Designing an antibody against the Rpn1302 Pru domain

Our target is the Pru domain of Rpn1302, a Schizosaccharomyces pombe homolog of the proteasomal ubiquitin receptor ADRM1. The site is a hydrophobic patch spread over strands and loops, bordered by acidic and polar residues. Nothing here is measured: structures and effects on binding are all computed.

Target sequence: RGKYGLVSVKAGKLQRKPGTNILQADHRKGVIYMQMASDELLHFYWKERARVSREVEDDYIIFPEEAEFIKIDECTTGRVYALKFKSSSQIHFYWMQEYSDEKDKETASLINQLIADP

Starting antibody Fv: VH: QVQLVQSGAEVKKPGSSVKVSCKASGYTFTLQIISWVRQAPGQGLEWIGGIFPKKGKANYNAKFQGRVTITVDKSTTTAYMELSSLRSEDTAVYFCARQAGGGLLNLLFVWGQGTTVTVSS VL: DIQMTQSPSSLSASVGDRVTITCKASQSIGTRLAWYQQKPGKAPKFLIYAASRLMSGVPDRFSGSGSGTDFTLTISSLQPEDFATYFCQQYLSLPITFGQGTKLEIK

The two are predicted to dock like this:
Amino acid sequence: RGKYGLVSVKAGKLQRKPGTNILQADHRKGVIYMQMASDELLHFYWKERARVSREVEDDYIIFPEEAEFIKIDECTTGRVYALKFKSSSQIHFYWMQEYSDEKDKETASLINQLIADP
Amino acid sequence: QVQLVQSGAEVKKPGSSVKVSCKASGYTFTLQIISWVRQAPGQGLEWIGGIFPKKGKANYNAKFQGRVTITVDKSTTTAYMELSSLRSEDTAVYFCARQAGGGLLNLLFVWGQGTTVTVSS
Amino acid sequence: DIQMTQSPSSLSASVGDRVTITCKASQSIGTRLAWYQQKPGKAPKFLIYAASRLMSGVPDRFSGSGSGTDFTLTISSLQPEDFATYFCQQYLSLPITFGQGTKLEIK
């Protein structure tokens, strides 16, 4: 276990359709991963898997107990999870893209363990 | 290493404007918020506002709304704070600080060295 | 706006002393409280978040506690480098607000 990539999971993003509660998939193949970066803070990243560049598209710094990664049970067909921030209304939606869903719950649990105590 | 390096000290007359720069390095500039905080001599800290460079969206403390403009130049990874209609009570050290982007955590975990602005006639 | 009130405003202490600084919020902020250390002529240094969690590299003689409206920063055995001004900050909501500071001076 290296200090880079404490967890990684293939996942795409969903975008809330403006003015609605409808989530529209971003069909790009992506990856969520989390690291303790050089600033000694826990980062939650998203990037497209096809990009050769290591640049991330999203970078959220997560302090202990300030977020949770939760399954959105209302979305039964899409393996949908959300990164929900407790100190704001900010929420980011993801759909799991691993070949099998058998590890989805374990991965979400690990993400929440890292958020609670990195 | 993450660094925020600010422009040098300024002396200004009442009624004029000041623009302070904050050059960021060591992280992905567009994905973290830059906030501005000031400290009058012998006084506490006062949040002025912040900007999320990816969106270009700034939020301001209502006390400064209408007098302050916070901007970024992504190509130079530099944030700017401009305060207009200066008064003597605007004399302070002005700090920039890195705040979590997208995470909406209002913590200021890396600070610039500060820029002294003196407003006197 | 959430107002933060620190006490005392200043404190004189000797090396080796245990010191306690308090911070009160005008409304409940849960544990969304940070502490900063500021030495003269320097920017604040981030010490504690979530009321009690130390940033990496902060000596373990520093501790924080509290929830809701009442919070405490404690230095268990004061060292020469700890003489500084300490600020609390709520991070529950905008605008970001700070306590007025507590100046810790050598006796």
């Amino acid at each position: 276990r290296g200090k880079y990539g404490l967890v990684s999971v293939k996942a795409g993003k969903l975008q809330r359709k403006p003015g609605t509660n409808i989530l529209q998939a971003d069909h790009r193949k992506g990856v969520i991963y989390m690291q303790m970066a050089s600033d000694e803070l826990l980062h939650f990243y998203w990037k497209e898997r096809a990009r050769v560049s290591r640049e991330v598209e999203d970078d959220y710094i997560i302090f202990p107990e300030e977020a949770e990664f939760i399954k959105i049970d209302e979305c039964t067909t899409g393996r949908v999870y959300a990164l929900k921030f407790k100190s704001s209304s900010q929420i980011h939606f993801y759909w799991m893209q691993e070949y099998s869903d058998e590890k989805d719950k374990e991965t979400a649990s690990l993400i929440n363990q890292l958020i609670a105590d990195p | 290493q993450v660094q925020l390096v600010q422009s040098g000290a300024e002396v200004k007359k009442p009624g004029s404007s000041v623009k302070v720069s904050c050059k960021a390095s060591g992280y992905t500039f567009t994905l973290q918020i830059i906030s501005w905080v000031r400290q009058a001599p012998g006084q506490g800290l006062e949040w002025i506002g912040g900007i999320f460079p990816k969106k270009g969206k700034a939020n301001y403390n209502a006390k400064f709304q209408g007098r302050v403009t916070i901007t970024v130049d992504k190509s130079t990874t530099t944030a700017y704070m401009e305060l207009s209609s200066l008064r003597s009570e605007d004399t302070a050290v002005y700090f920039c600080a890195r705040q979590a982007g997208g995470g909406l955590l209002n913590l200021l975990f890396v600070w610039g060295q500060g820029t002294t602005v003196t407003v006197s006639s | 706006d959430i107002q933060m009130t620190q006490s005392p405003s200043s404190l004189s202490a000797s090396v080796g002393d245990r010191v306690t600084i308090t911070c009160k919020a005008s409304q409940s902020i849960g544990t969304r409280l940070a502490w900063y250390q500021q030495k003269p002529g320097k920017a604040p240094k981030f010490l504690i978040y979530a009321a009690s969690r130390l940033m990496s590299g902060v000596p373990d003689r520093f501790s924080g506690s509290g929830s809701g409206t009442d919070f405490t920063l404690t230095i268990s055995s004061l060292q020469p480098e700890d003489f500084a001004t300490y600020f609390c900050q709520q991070y529950l909501s905008l605008p970001i607000t700070f306590g007025q500071g507590t100046k810790l001076e050598i006796k």

H: and L: mark the binder's heavy and light chains, each numbered sequentially; residues without a prefix are the target's. At the outset, H:Phe109 covers Leu41, Ile61 and Phe63, H:Leu31 lies along Val56 to Asp59, and basic side chains meet Asp39, Asp58 and Glu65. Each round makes swaps in the best design so far, the incumbent, and they carry forward only if the variant replaces it.

In round 1, H:Gly101 has no stable partner, H:Leu105 grazes Glu66 and Ser87, and L:Arg53 pairs with Glu65. Are H:Gly101→Ser, H:Leu105→Asp and L:Arg53→Lys likely to harm binding?

Prediction: No, they likely help, and all are kept. The serine hydrogen-bonds to the Asp59 backbone, the aspartate to Gln90, and the lysine forms salt bridges with Glu65 and Glu66. Better pairing with the polar border may explain the shared gain.

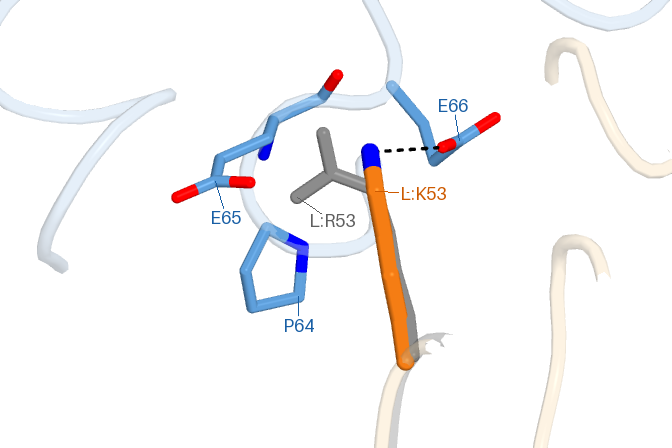
L:Arg53→Lys near Pro64, Glu65 and Glu66, with the old side chain gray, the new orange and the target blue. These views use one predicted model apiece and draw its polar contacts as dashes; the text goes by what most predictions agree on, which may be fewer bonds.

In round 2, the H:Gly102 backbone bonds to Gln90, H:Gly103 skims the Ser87 loop, and H:Phe109 covers the hydrophobic patch. Might a variant with H:Gly102→Trp, H:Gly103→Tyr and H:Phe109→Ile bind more poorly?

Prediction: Yes, far poorer binding is expected. No reliable pose emerges, so we can only suspect that CDR-H3 needs the small size or flexibility of its glycines.

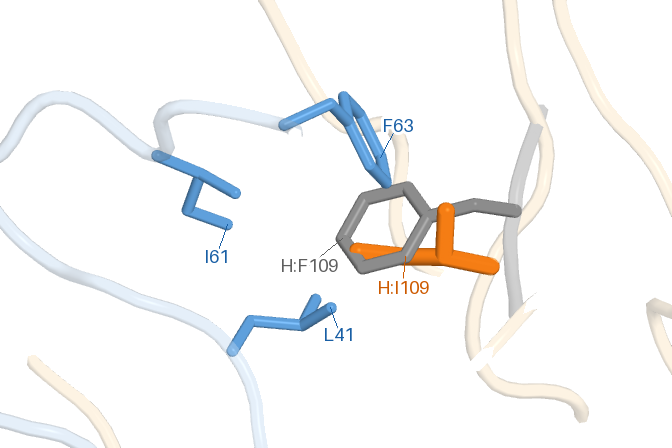
H:Phe109→Ile with Leu41, Ile61 and Phe63.

In round 3, H:Leu104 rests on Phe63 and Glu66, H:Asp105 bonds to Gln90, and L:Arg32 to the Ser87 backbone. Would H:Leu104→Phe, H:Asp105→His and L:Arg32→Ser be a step backward?

Prediction: Yes, modelled binding worsens. The phenylalanine adds Phe85, the histidine turns to Ser87, and L:Ser32 hardly reaches it. Losing the old hydrogen bonds, along with that from H:Ser101 to Asp59, may outweigh the gains.

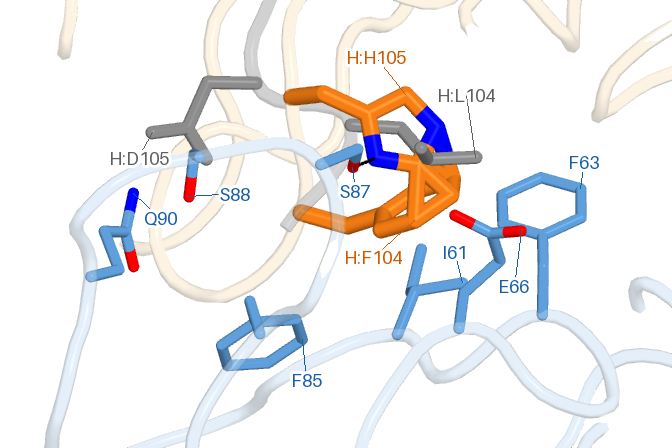
H:Leu104→Phe and H:Asp105→His near Phe63, Phe85, Ser87 and Gln90.

In round 4, H:Thr28 brushes Asp59, H:Arg98 pairs with Asp39, and L:Tyr49 lies on Phe63 and Glu66 while bonding to the Pro64 backbone. Were the binder to carry H:Thr28→Lys, H:Arg98→Leu and L:Tyr49→Val, how would it fare?

Prediction: Likely worse than the incumbent. The lysine finds Glu55 and the valine touches Phe63 and Pro64, but this apparently cannot repay the lost Asp39 salt bridge and tyrosine contacts.

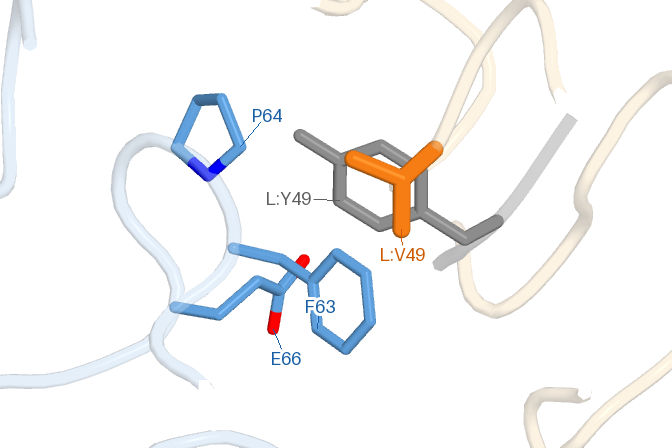
L:Tyr49→Val beside Phe63, Pro64 and Glu66.

Round 5 revisits H:Asp105, the partner of Gln90, and L:Tyr49, on the Phe63 loop. Are H:Asp105→His and L:Tyr49→Val likely to hurt?

Prediction: Yes, they are likely harmful. The histidine only skims Ser87 and Ser88, and the valine holds just Phe63. Each gives up a hydrogen bond, so either could be responsible.

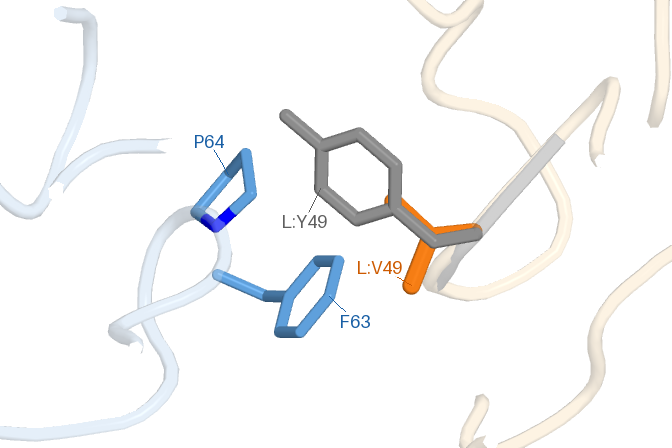
L:Tyr49→Val beside Phe63 and Pro64.

In round 6, H:Gln32 touches Ile61, H:Ser101 bonds to the Asp59 backbone, and H:Leu104 meets Phe63 and Glu66. Might H:Gln32→His, H:Ser101→Arg and H:Leu104→Phe weaken binding?

Prediction: Yes, weaker binding is expected. The histidine bonds to Asp59, the arginine lies on Tyr60, and the phenylalanine shifts to Ser87 and Ser88. CDR-H3 loses its bonds to Gln90, suggesting a less favorable seating of the loop.

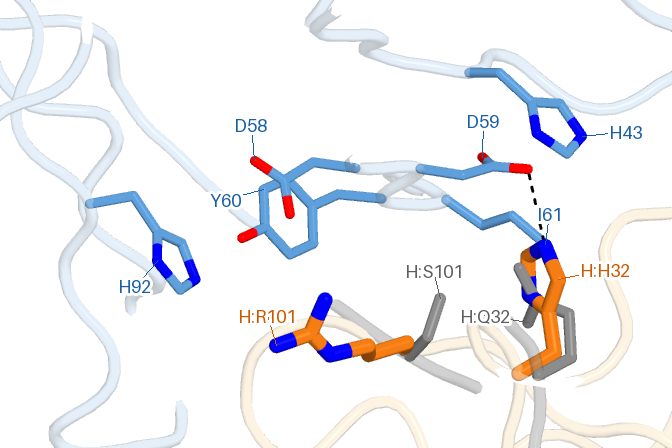
H:Ser101→Arg and H:Gln32→His near Asp59, Tyr60 and Ile61.

In round 7, H:Gln32 still touches Ile61, and H:Phe109 spans Leu41, Ile61 and Phe63. Would H:Gln32→His with H:Phe109→Leu set the binder back?

Prediction: No, a small step forward is computed, and both swaps stay. The histidine packs against Asp59 and Ile61 and hydrogen-bonds to Asp59, perhaps just offsetting the smaller leucine's retreat to Phe63 alone.

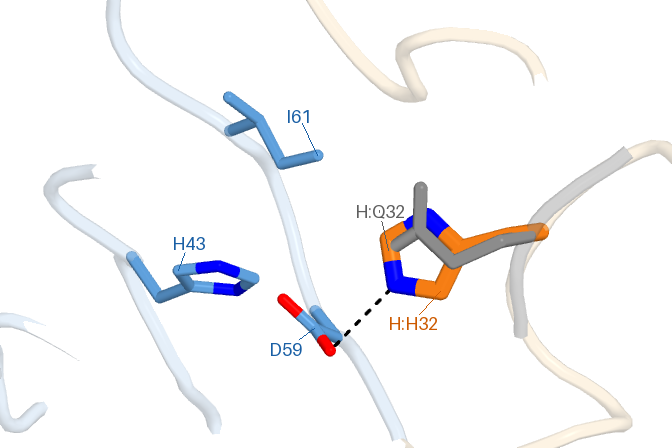
H:Gln32→His with His43, Asp59 and Ile61.

In round 8, H:Thr28 grazes Glu55, Val56 and Asp59, H:Leu104 sits on Phe63 and Glu66, and L:Leu92 has no lasting contact. How would a binder with H:Thr28→Pro, H:Leu104→Phe and L:Leu92→Asp fare?

Prediction: Likely better, and it becomes the incumbent. The proline settles on Val56, the phenylalanine spans Phe63, Glu66 and Ser87, and the aspartate stays free. Fuller packing is a plausible cause, though the same phenylalanine also appears in earlier losing combinations.

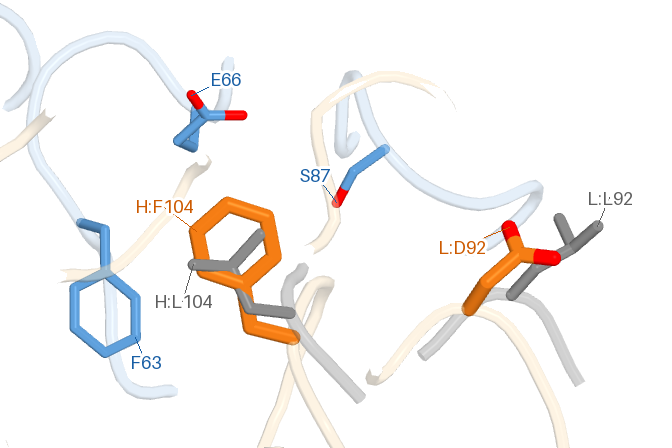
H:Leu104→Phe and L:Leu92→Asp, shown with Phe63, Glu66 and Ser87.

In round 9, H:Ser101 bonds to the backbones of Asp59 and Ile61, H:Leu109 touches Phe63, and L:Met55 touches Leu41. Are H:Ser101→Arg, H:Leu109→Met and L:Met55→Trp likely to do harm?

Prediction: Yes, harm is likely. The methionine and tryptophan each reach Leu41 and Phe63, while the arginine trades serine's hydroxyl bonds for packing against Tyr60. That trade, or crowding at the patch, may be the cost.

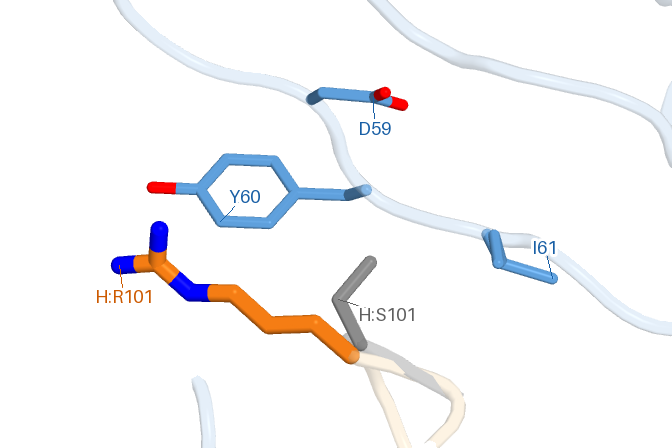
H:Ser101→Arg along Asp59, Tyr60 and Ile61.

In round 10, neither H:Phe52 nor L:Asp92 holds on to the target. Might H:Phe52→Asp with L:Asp92→Leu bind more poorly?

Prediction: No; binding should be similar, and the incumbent stays. Neither replacement finds a partner, which suggests that L:Asp92 contributes little to the gain in round 8.

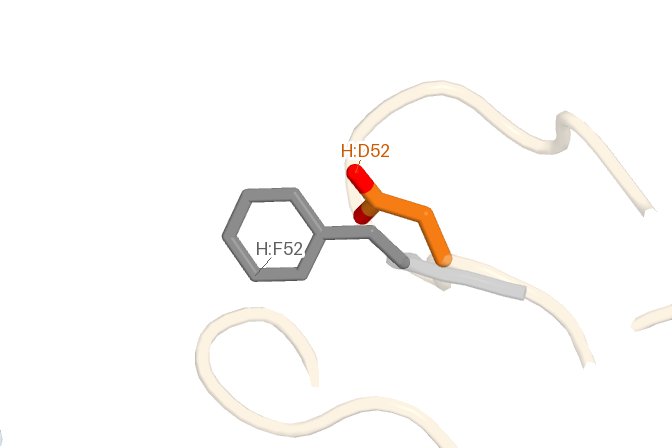
H:Phe52→Asp, with no target residue close enough to draw.

In round 11, H:Lys54 brushes Glu57 and Asp58, and L:Lys53 pairs with Glu65. Would H:Lys54→Arg and L:Lys53→Glu be a step backward?

Prediction: Yes, predicted binding worsens sharply. The arginine bonds to the Glu57 backbone, but the Glu65 salt bridge disappears, as do H:Ser101's bonds to Ile61. Repulsion between the new glutamate and the acidic loop is the likeliest cause.

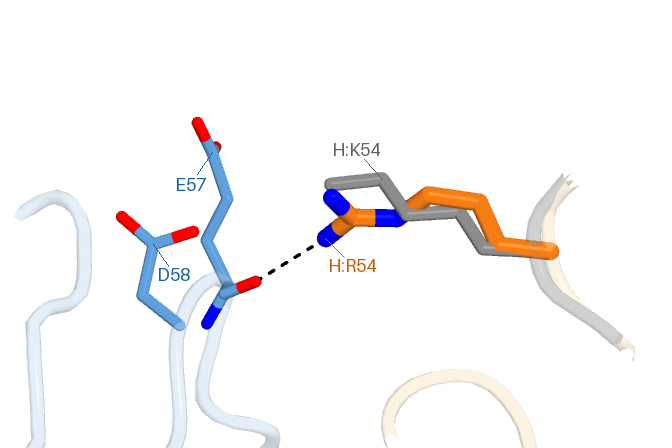
H:Lys54→Arg near Glu57 and Asp58.

In round 12, H:Phe52 is unengaged, H:Ser101 bonds to Asp59 and Ile61, and L:Arg32 now only grazes Ser87. How would the binder do with H:Phe52→Asp, H:Ser101→Lys and L:Arg32→Ala?

Prediction: Likely on par with the incumbent, which remains. The aspartate and alanine make no stable contact. The lysine lies on Tyr60 and keeps the main-chain bond to Ile61, so a long side chain can apparently fit here.

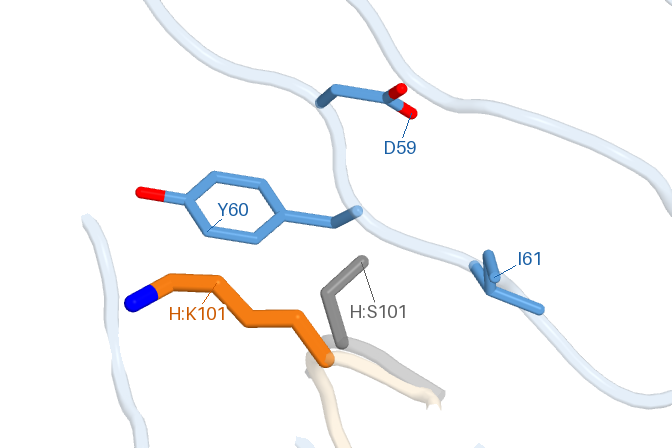
H:Ser101→Lys along Asp59, Tyr60 and Ile61.

In round 13, H:Ser101 holds that same strand, L:Arg32 skims Ser87, and L:Lys53 pairs with Glu65. Are H:Ser101→Gln, L:Arg32→Leu and L:Lys53→Arg likely to be harmful?

Prediction: No, likely neutral, and none is kept. The glutamine rests on Tyr60, the leucine hardly meets Ser87, and the arginine preserves the salt bridge. Charge seems to matter more at L:53 than which residue supplies it.

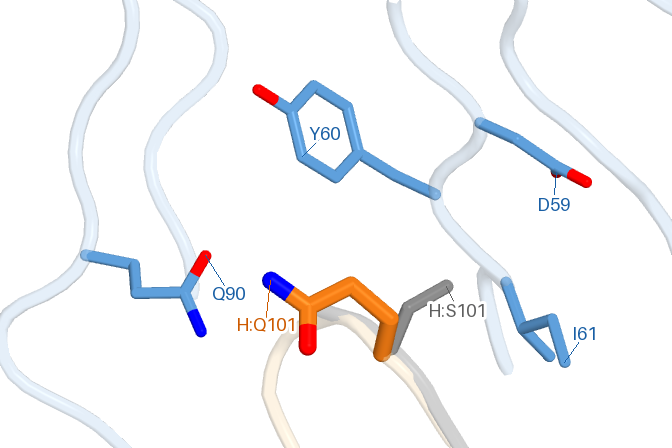
H:Ser101→Gln with Asp59, Tyr60, Ile61 and Gln90.

In round 14, H:Pro28 rests on Val56, while H:Lys55 and H:Ala58 lack partners. Might H:Pro28→Thr, H:Lys55→Tyr and H:Ala58→Thr give poorer binding?

Prediction: Yes, poorer binding is expected. H:Thr28 touches Glu55 and Val56 and the others remain unengaged, so the contacts do not explain the decline.

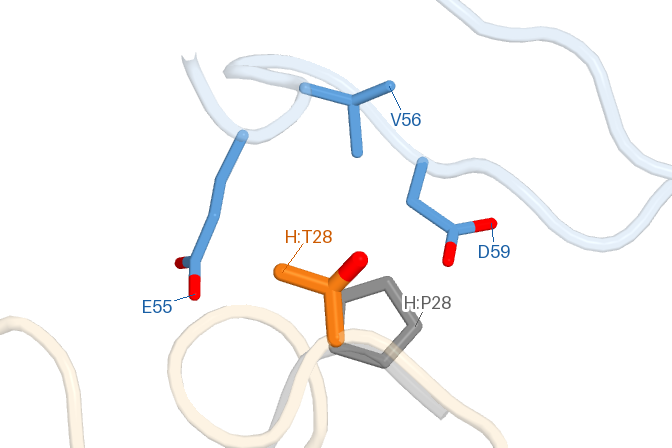
H:Pro28→Thr near Glu55, Val56 and Asp59.

In round 15, H:Phe104 covers Phe63, Glu66 and Ser87, H:Asp105 just reaches Gln90, and H:Leu109 touches Phe63. Would H:Phe104→Leu, H:Asp105→Leu and H:Leu109→Phe lose ground?

Prediction: Yes, modelled binding worsens. H:Leu104 lets go of Ser87, H:Leu105 only brushes Gln90, and H:Phe109 moves to Leu41 and Ile61. H:Leu107 also leaves Phe63, so thinner coverage of that ring may be to blame.

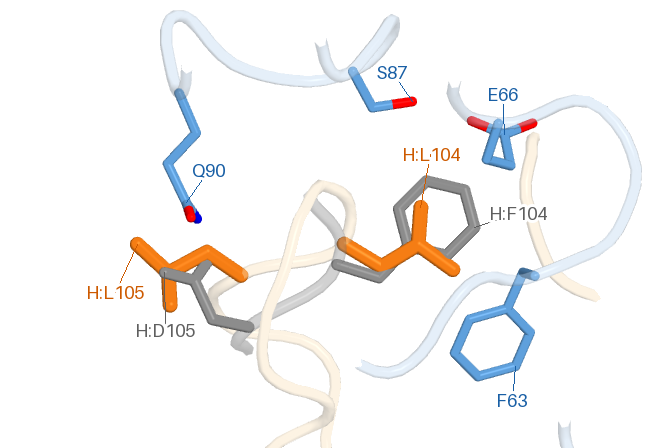
H:Phe104→Leu and H:Asp105→Leu near Phe63, Glu66, Ser87 and Gln90.

In round 16, H:Ser101 bonds to Asp59 and Ile61, and H:Asp105 lightly touches Gln90. Were the binder to carry H:Ser101→Met and H:Asp105→Leu, how would it compare?

Prediction: Likely worse than the incumbent. The methionine lies on Tyr60 and the leucine grazes Ser88 and Gln90. Neither side chain offers good hydrogen bonds, which probably suits these polar surroundings poorly.

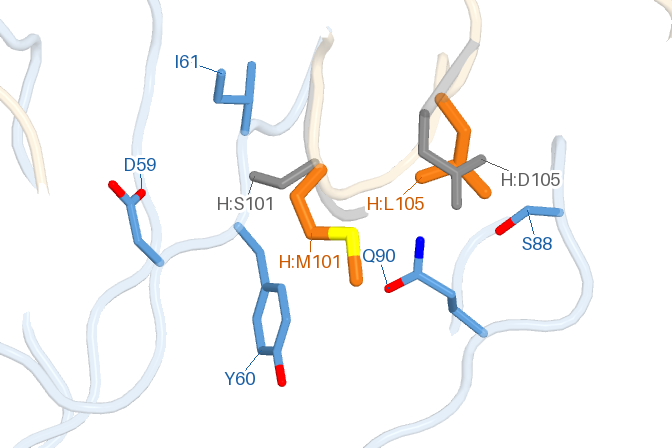
H:Ser101→Met and H:Asp105→Leu near Asp59, Tyr60, Ile61 and Gln90.

In round 17, H:Ile33 has no regular partner and L:Arg32 skims Ser87. Are H:Ile33→Thr and L:Arg32→Ser likely to damage binding?

Prediction: No, they are likely beneficial, and both are kept. Neither new residue engages the target steadily, so the contacts leave this gain unexplained.

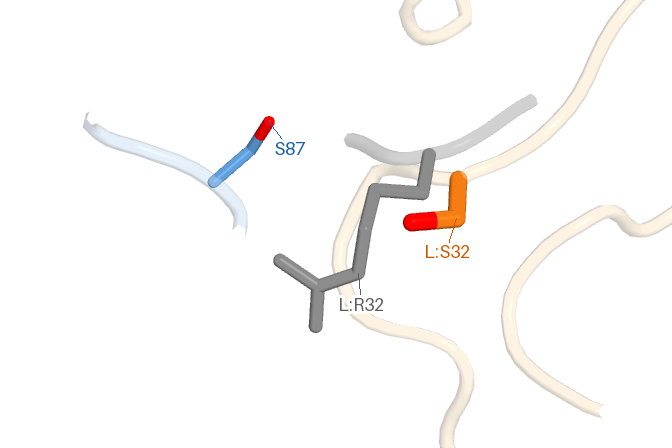
L:Arg32→Ser, shown with Ser87.

In round 18, H:Lys55 is free, and H:Ser101 bonds to Asp59 and Ile61. Might H:Lys55→Tyr with H:Ser101→Tyr bind less well?

Prediction: Yes, weaker binding is expected. H:Tyr55 finds no partner, while H:Tyr101 meets Tyr60 and Gln90 without serine's side-chain bonds. That loss may matter, but H:Lys55→Tyr also features in round 14's decline.

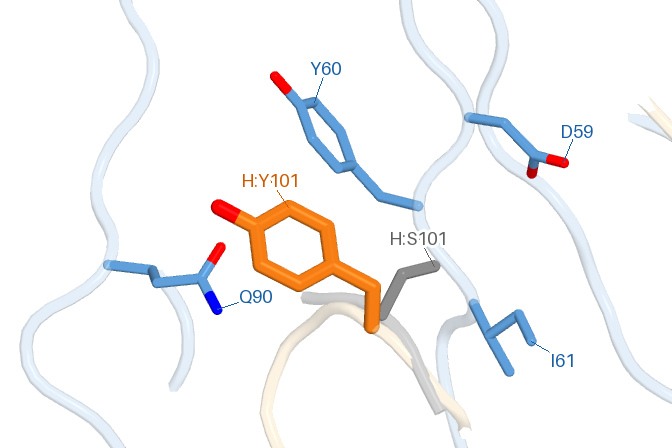
H:Ser101→Tyr with Asp59, Tyr60, Ile61 and Gln90.

In round 19, H:Leu31 lies along Val56 to Asp59, H:Lys54 grazes Glu57, and H:Ser101 holds Asp59 and Ile61. Would H:Leu31→Tyr, H:Lys54→Asn and H:Ser101→Met be a step backward?

Prediction: Yes, a large one is computed, and the binder cannot be placed with confidence. Tyrosine may be too bulky for the leucine's seat, but no swap is isolated.

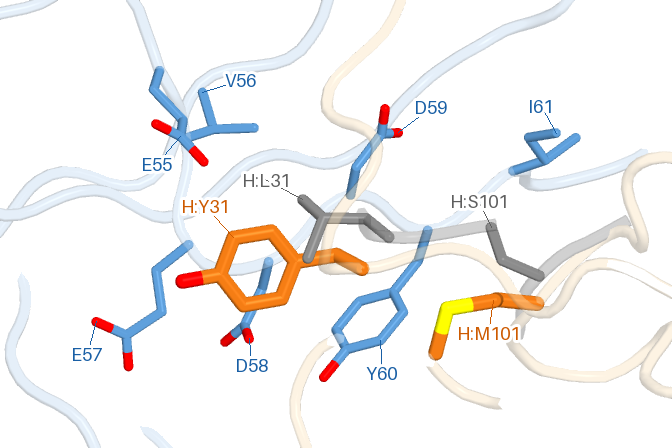
H:Leu31→Tyr and H:Ser101→Met with the stretch from Glu55 to Ile61.

The best design overall is the incumbent from round 17: VH: QVQLVQSGAEVKKPGSSVKVSCKASGYPFTLHTISWVRQAPGQGLEWIGGIFPKKGKANYNAKFQGRVTITVDKSTTTAYMELSSLRSEDTAVYFCARQASGGFDNLLLVWGQGTTVTVSS VL: DIQMTQSPSSLSASVGDRVTITCKASQSIGTSLAWYQQKPGKAPKFLIYAASKLMSGVPDRFSGSGSGTDFTLTISSLQPEDFATYFCQQYDSLPITFGQGTKLEIK

It carries H:Thr28→Pro, H:Gln32→His, H:Ile33→Thr, H:Gly101→Ser, H:Leu104→Phe, H:Leu105→Asp, H:Phe109→Leu, L:Arg32→Ser, L:Arg53→Lys and L:Leu92→Asp. It is predicted to bind far better than the start, with moderate confidence in the modelled interface.

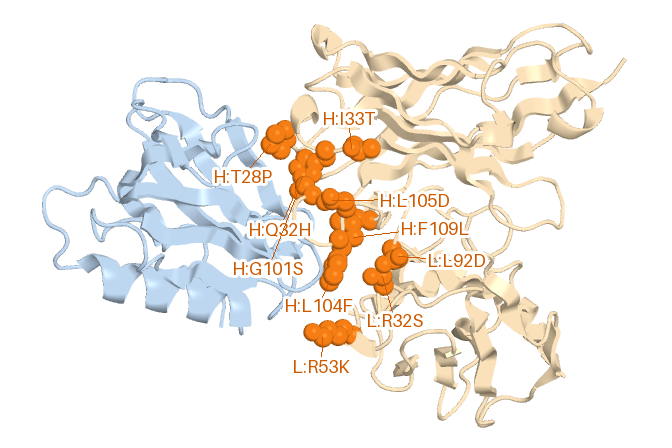
The final complex, with the target pale blue, the binder pale orange and changed side chains as orange spheres.

So what does this target want? Because the swaps come in groups, the answer is an inference. The predictions favor hydrophobic cover for Phe63 from H:Phe104, H:Leu107, H:Leu109 and L:Tyr49, with H:Pro28, H:Leu31 and H:His32 lining the stretch from Val56 to Ile61. Around that core they favor positive charge at H:98 for Asp39 and at L:53 for Glu65 or Glu66, and aspartate at H:105 for Gln90. At H:101 they favor serine, which bonds to the strand's backbone, though lysine and glutamine appear tolerated.

They disfavor designs with an acid at L:53, valine at L:49, or leucine or histidine at H:105, and those that put large rings in place of H:Leu31, H:Gly102 and H:Gly103.